Scientist: The target is the UmuC domain of DNA polymerase IV from Carboxydothermus hydrogenoformans.

Target sequence: IIHVDMDAFFAAVEQRDNPELKGKPVIVGGVPGERGVVAAASYEARKFGVRSAMSLWEAARLCPHGIFIPGNHKKYQEVSEKIFRIFREYTPLVEPVSLDEAYLDVTGSQKLFGPGAEIGKKIKKRIFEETELTASVGVAPNKFLAKLASEVNKPDGFCEVREDNVLDFLAPLPVEMLWGVG

Starting minibinder: QTRMEKLEERARGYLFVLEQLIEGGEDLDFLERLYRRIERFIKEKGIEDKDVQERLEQLRQALEELRKENQ

Modelled complex:
Amino acid sequence: IIHVDMDAFFAAVEQRDNPELKGKPVIVGGVPGERGVVAAASYEARKFGVRSAMSLWEAARLCPHGIFIPGNHKKYQEVSEKIFRIFREYTPLVEPVSLDEAYLDVTGSQKLFGPGAEIGKKIKKRIFEETELTASVGVAPNKFLAKLASEVNKPDGFCEVREDNVLDFLAPLPVEMLWGVG
Amino acid sequence: QTRMEKLEERARGYLFVLEQLIEGGEDLDFLERLYRRIERFIKEKGIEDKDVQERLEQLRQALEELRKENQ
Repeated sequence: IIHVDMDAFFAAVEQRDNPELKGKPVIVGGVPGERGVVAAASYEARKFGVRSAMSLWEAARLCPHGIFIPGNHKKYQEVSEKIFRIFREYTPLVEPVSLDEAYLDVTGSQKLFGPGAEIGKKIKKRIFEETELTASVGVAPNKFLAKLASEVNKPDGFCEVREDNVLDFLAPLPVEMLWGVG
Repeated sequence: QTRMEKLEERARGYLFVLEQLIEGGEDLDFLERLYRRIERFIKEKGIEDKDVQERLEQLRQALEELRKENQ
């Protein structure tokens, strides 16, 4: 199983499309003072404690100089379609989780494309080449471990977990991270 | 937090992961190997916490039942 999760997807798209936003705290989901929640926060904004699902007023309190963008779902959907097209080049067994996240079962693809870890690296490279966006990739025997593996080296991360090293993989992780997948 | 309390928290994390993998219907031989490694960690670190021991025993029983169903 390969888990692919785009890095700060909505915010990354906005930073790609407007270079003046690169390196700045970008918060997608609405404008300050409105009802609503953070849909995505750039890594610059996360340094101030801004997180997805946080209220826009709390995000504005934590990051008063943040750039708030209402977002454009149609634009994000178009980028997502490119990414999912890449996935389907490597396997027909694609399980979407959201616009920016999927599980890929590549067991039947390894004769053509190599080991799962190599397929994961190819997908990561293809996404960047075709969209200018980074993704974090986890490769593991199952969905739970693949998702956890994709999270440990975010952003722009890669991690493989094998059956024979599961506890070695888990040992250095904060226990809070273990709870967060389930 | 004491060294033992940190080890107990780590053990609870491992048990949680195994519980999730059992619910996910993972390969039984793999689950049993993982159980034995977690059991060894708990034993070698001297973890005697009641909750940890009860969850470990519950997982042993769950895996035993899954093995019966596959026979």

Colleague: All structures and effects here are computed predictions, so real binding may differ.

Scientist: What does isoleucine in place of Phe16 do, in the binder's first helix?

Colleague: The modelled interaction stays about the same. Phenylalanine rests against the target's Leu178 and Trp179, while the smaller isoleucine keeps only Trp179, and binder Glu9 loses touch with target Val175. An aromatic ring seems dispensable here, but with no gain, the parent sequence, our best so far, keeps Phe16.

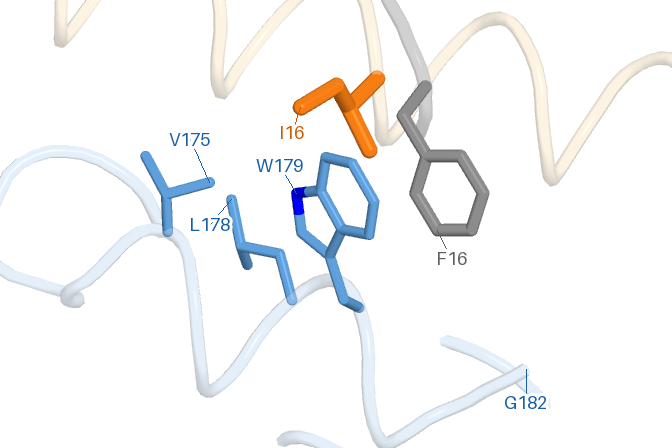
Isoleucine in place of Phe16, with the old side chain gray, the new one orange, and target residues including Leu178 and Trp179 blue. Dashes in these pictures mark polar contacts in a single prediction; only those that persist from model to model count as bonds in the text.

Scientist: And histidine in place of Arg12, on the same helix?

Colleague: There is little change in the modelled interaction. Either side chain only grazes target Trp179, which suggests a peripheral position. Binder Arg10 also slips off target Ala171. Arg12 stays.

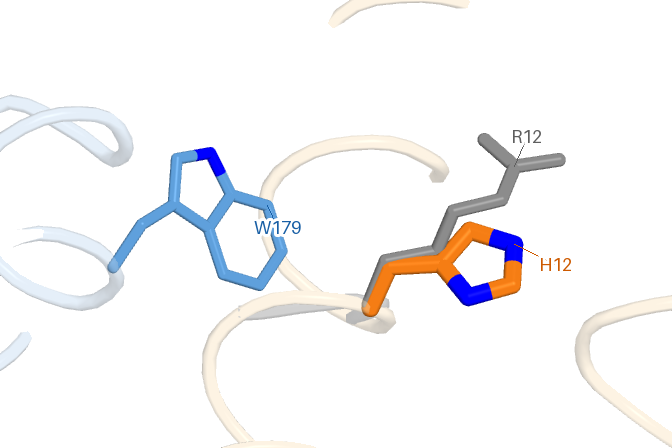
Histidine in place of Arg12, beside target Trp179.

Scientist: What about lysine in place of its neighbour Gly13?

Colleague: The modelled interaction gets stronger. Glycine, lacking a side chain, hardly reaches target Leu178 and Trp179. Lysine lies against the target's Val175 and Leu178 and hydrogen-bonds to the backbone of Leu170, Ala171 and Leu173, where a helix gives way to a loop.

Carbonyls left exposed at a helix end suit lysine's positive tip, while its hydrocarbon stem suits nonpolar neighbours. That apparently outweighs the contacts lost by binder Glu9, Arg10 and Phe30 with target Val175, Ala171 and Val166, respectively. Lys13 joins the parent sequence.

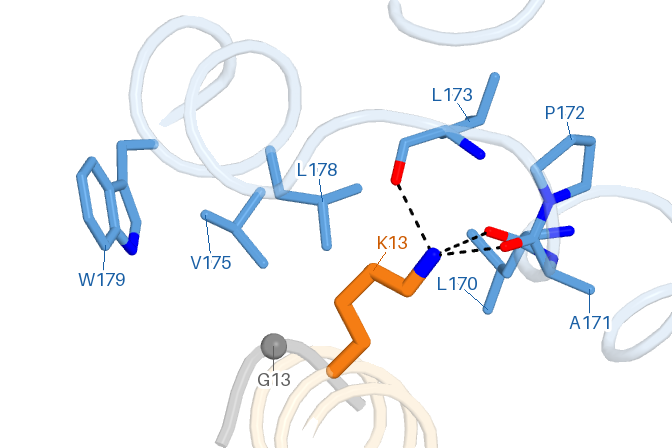
Lysine in place of Gly13, with target Leu170, Ala171, Leu173, Val175 and Leu178.

Scientist: How does the mutant with leucine in place of Lys13 fare?

Colleague: Its modelled interaction is far weaker. No reliable bound arrangement emerges, so I can only infer the cause: leucine is hydrophobic like lysine's stem, but its side chain cannot hydrogen-bond to the target backbone.

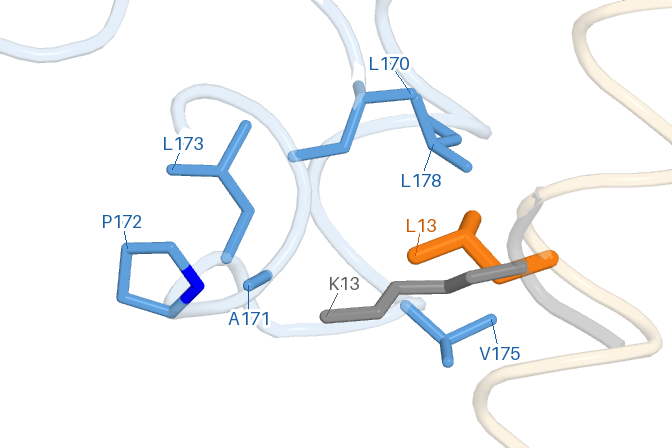
Leucine in place of Lys13, with target Leu173, Val175 and Leu178.

Scientist: And glutamate in place of Lys13?

Colleague: That greatly weakens the modelled interaction, leaving the binder's placement uncertain. A negative carboxylate cannot donate lysine's hydrogen bonds and would probably be repelled by the target's carbonyl oxygens.

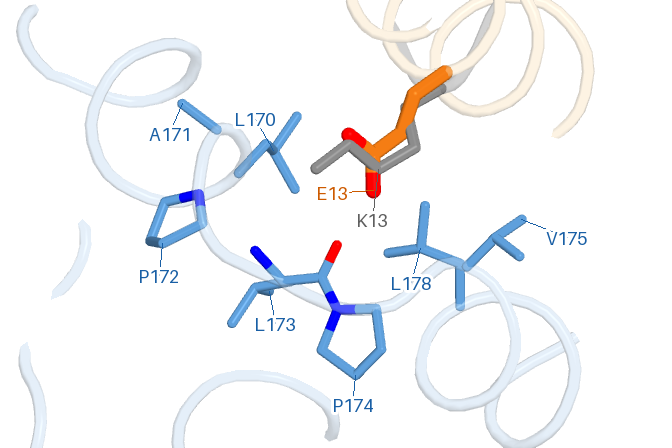
Glutamate in place of Lys13, with target Leu170, Ala171 and Leu173.

Scientist: What happens with phenylalanine in place of Lys13?

Colleague: Again the modelled interaction is much weaker, and its contacts cannot be trusted. The rigid ring has neither lysine's flexibility nor its charged tip, and added nonpolar surface seems a poor substitute.

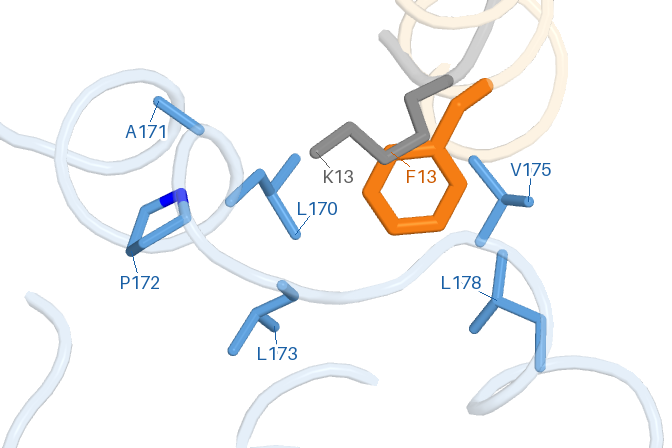
Phenylalanine in place of Lys13, with target Ala171, Val175 and Leu178.

Scientist: How about arginine in place of Lys13?

Colleague: The modelled interaction gets weaker, though less drastically. Arginine keeps the hydrogen bond to target Ala171 and the contact with Leu178, but gives up the bonds to Leu170 and Leu173 and the packing against Val175. Positive charge alone appears insufficient, and the broad, flat guanidinium may fit these carbonyls less well than lysine's compact tip.

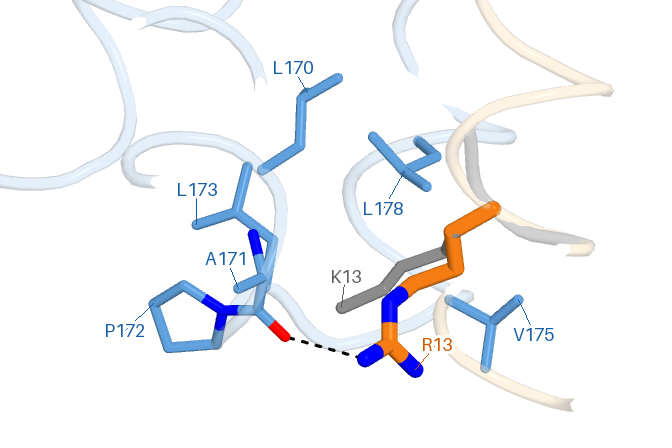
Arginine in place of Lys13, with target Ala171 and Leu178.

Scientist: In the binder's second helix, what does tyrosine in place of Ile38 do?

Colleague: It makes the modelled interaction far weaker. Isoleucine sits against target Leu167, whereas this mutant cannot be placed with any certainty. Perhaps the long, polar-tipped ring is hard to accommodate. The parent sequence keeps Ile38.

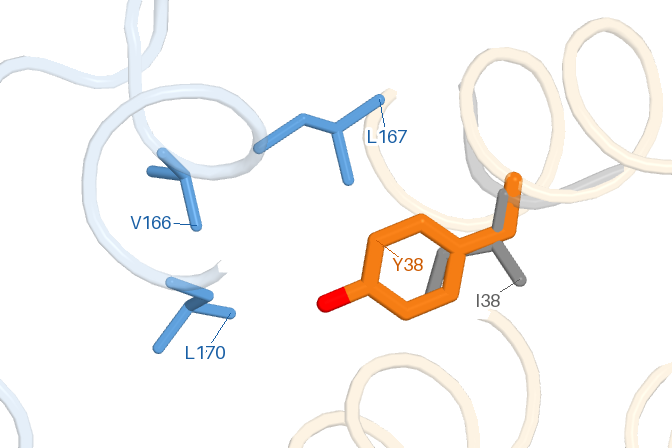
Tyrosine in place of Ile38, with target Val166, Leu167 and Leu170.

Scientist: Back on the first helix, what about methionine in place of Tyr14?

Colleague: The modelled interaction weakens sharply. In the parent sequence, tyrosine covers the target's Leu167, Leu170 and Ala171 and hydrogen-bonds to the Leu167 backbone. The mutant yields no dependable complex, but a thin, flexible chain plausibly cannot replace that broad ring.

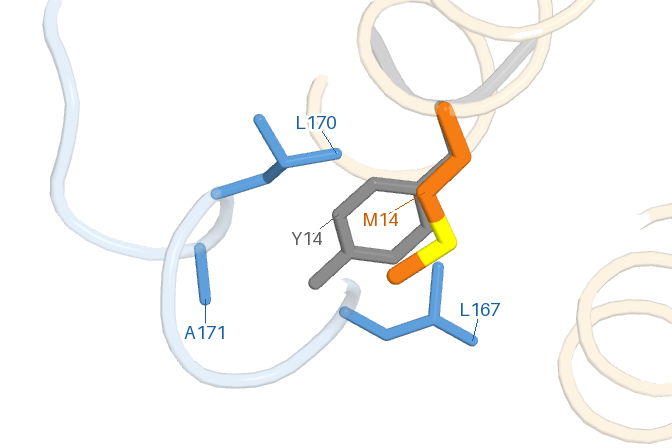
Methionine in place of Tyr14, with target Leu167, Leu170 and Ala171.

Scientist: And tyrosine in place of Lys13?

Colleague: The result is a far weaker modelled interaction, with no clear docking position. Tyrosine can donate a hydrogen bond, but a neutral hydroxyl on a bulky ring probably cannot reproduce lysine's fit to the target backbone. Lys13 stays.

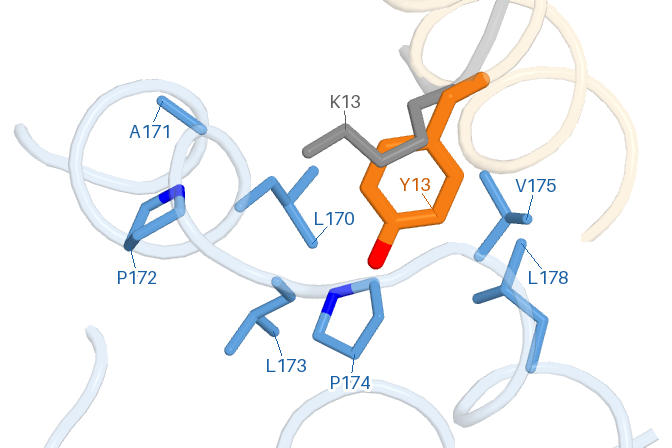
Tyrosine in place of Lys13, with target Leu170, Ala171 and Leu173.

Scientist: What comes of isoleucine in place of Arg10, in the first helix?

Colleague: This mutation strengthens the modelled interaction. Arg10 originally hydrogen-bonded to the backbone of target Leu170, Ala171 and Leu173, but with binder Lys13 occupying that site, it merely brushes Ala171. Isoleucine settles against that alanine. It likely offers a better nonpolar match and may also remove a redundant charge near the lysine. Ile10 is carried forward.

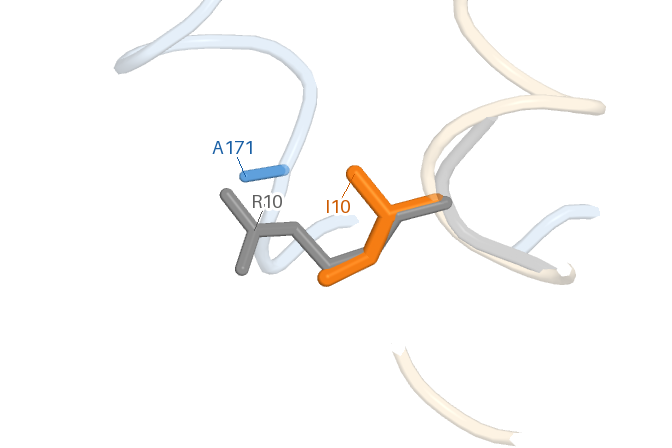
Isoleucine in place of Arg10, beside target Ala171.

Scientist: What about phenylalanine in place of Tyr14?

Colleague: The modelled interaction holds roughly steady. The hydrogen bond to target Leu167 disappears, yet the ring still covers Leu167, Leu170 and Ala171. Taken with the methionine mutant, this suggests that the ring matters more than the hydroxyl. Tyr14 is retained.

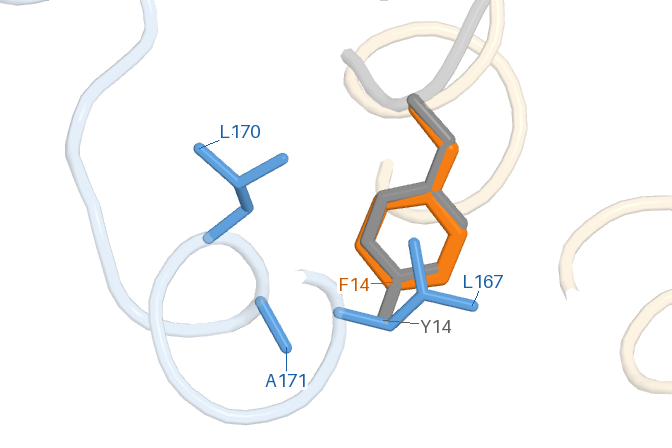
Phenylalanine in place of Tyr14, with target Leu167, Leu170 and Ala171.

Scientist: Further along that helix, what does methionine in place of Leu21 do?

Colleague: The modelled interaction gets stronger. Leucine touches target Phe144, and the longer methionine reaches Leu145 as well. Glu26, in the binder's loop, gains hydrogen bonds to the backbone of target Lys143 and Phe144. Binder Phe30 also meets target Leu145, although binder Ile38 eases away from target Leu167.

The flexible side chain may let this region seat better, so the benefit could extend beyond its own contacts. Met21 enters the parent sequence.

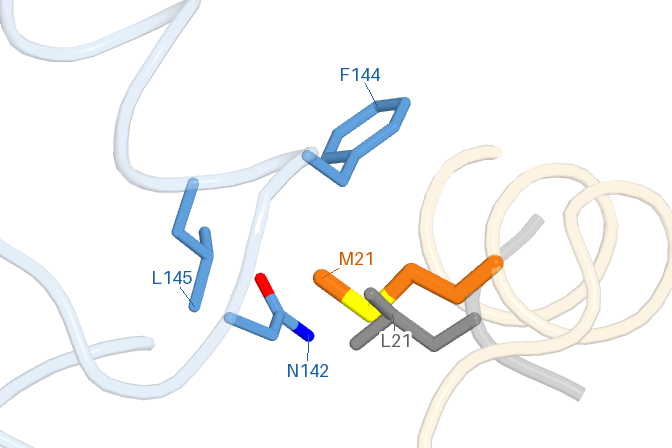
Methionine in place of Leu21, with target Asn142, Phe144 and Leu145.

Scientist: And alanine in place of Val17, a turn earlier?

Colleague: That leaves the modelled interaction essentially unchanged. Valine contacts the target's Phe144, Leu170 and Leu178. The shorter alanine loses Leu178, while binder Leu34 picks up target Val166, possibly compensating. Val17 remains.

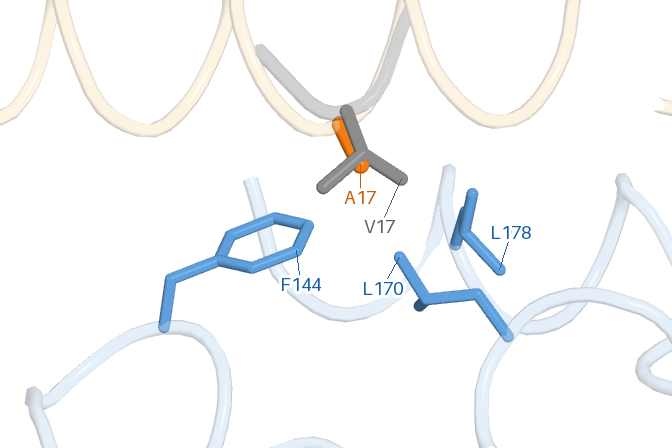
Alanine in place of Val17, with target Phe144, Leu170 and Leu178.

Scientist: How does phenylalanine in place of Ile38 fare?

Colleague: The modelled interaction gets weaker. Isoleucine now only skims target Leu167, and phenylalanine packs against it. Binder Phe30, Leu34 and Arg37 also gain contacts with target Asn142, Val166 and Leu167, respectively, but binder Glu26 loses its hydrogen bond to target Lys143.

The contacts alone don't clearly explain the decline. Since tyrosine also does poorly here, a large ring may disturb how the binder sits. Ile38 stays.

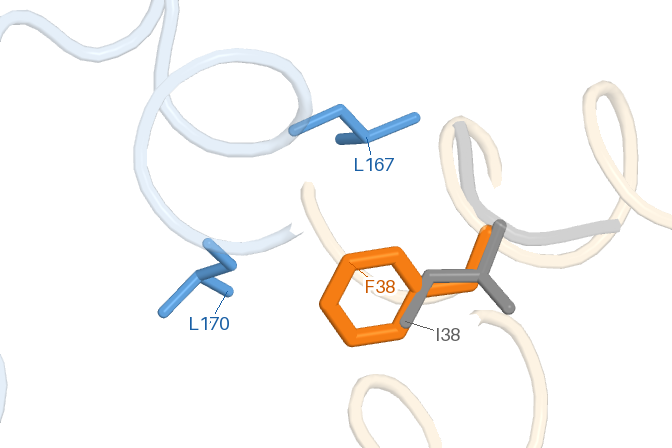
Phenylalanine in place of Ile38, with target Leu167 and Leu170.

Scientist: Which design is best overall?

Colleague: The one combining isoleucine in place of Arg10, lysine in place of Gly13 and methionine in place of Leu21. Its modelled interaction is far stronger than the starting design's, and its interface is predicted with confidence.

Final sequence: QTRMEKLEEIARKYLFVLEQMIEGGEDLDFLERLYRRIERFIKEKGIEDKDVQERLEQLRQALEELRKENQ

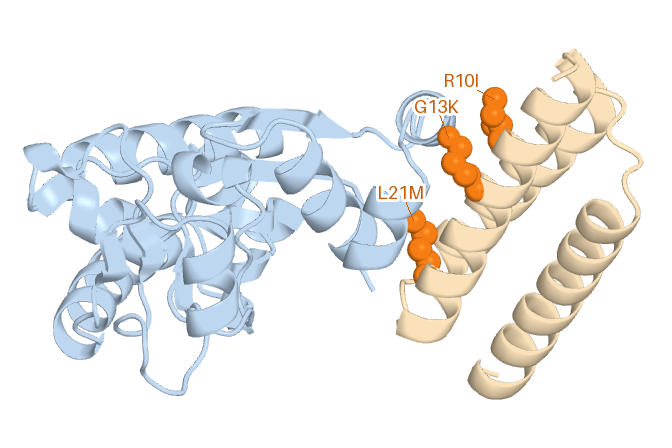
The final complex, with the target pale blue, the binder pale orange, and the changed side chains Ile10, Lys13 and Met21 as orange spheres.

Scientist: So what does this target want from a binder?

Colleague: The predictions favor lysine at binder position 13, bonding to the target backbone at Ala171 and Leu173. Around it they favor hydrophobic packing: isoleucine at 10 against target Ala171, an aromatic ring at 14 over target Leu167 and Leu170, and methionine at 21 reaching target Phe144 and Leu145. Binder positions 16 and 17 extend this face and each tolerate a smaller nonpolar residue.

Binder Glu26 bonds to the target backbone, binder Phe30 adds packing, and binder Arg33 forms a salt bridge with target Glu163, though no mutant tests them directly. The predictions argue against nonpolar, aromatic or acidic residues at 13, or even arginine there, and against methionine at 14 and bulky rings at 38.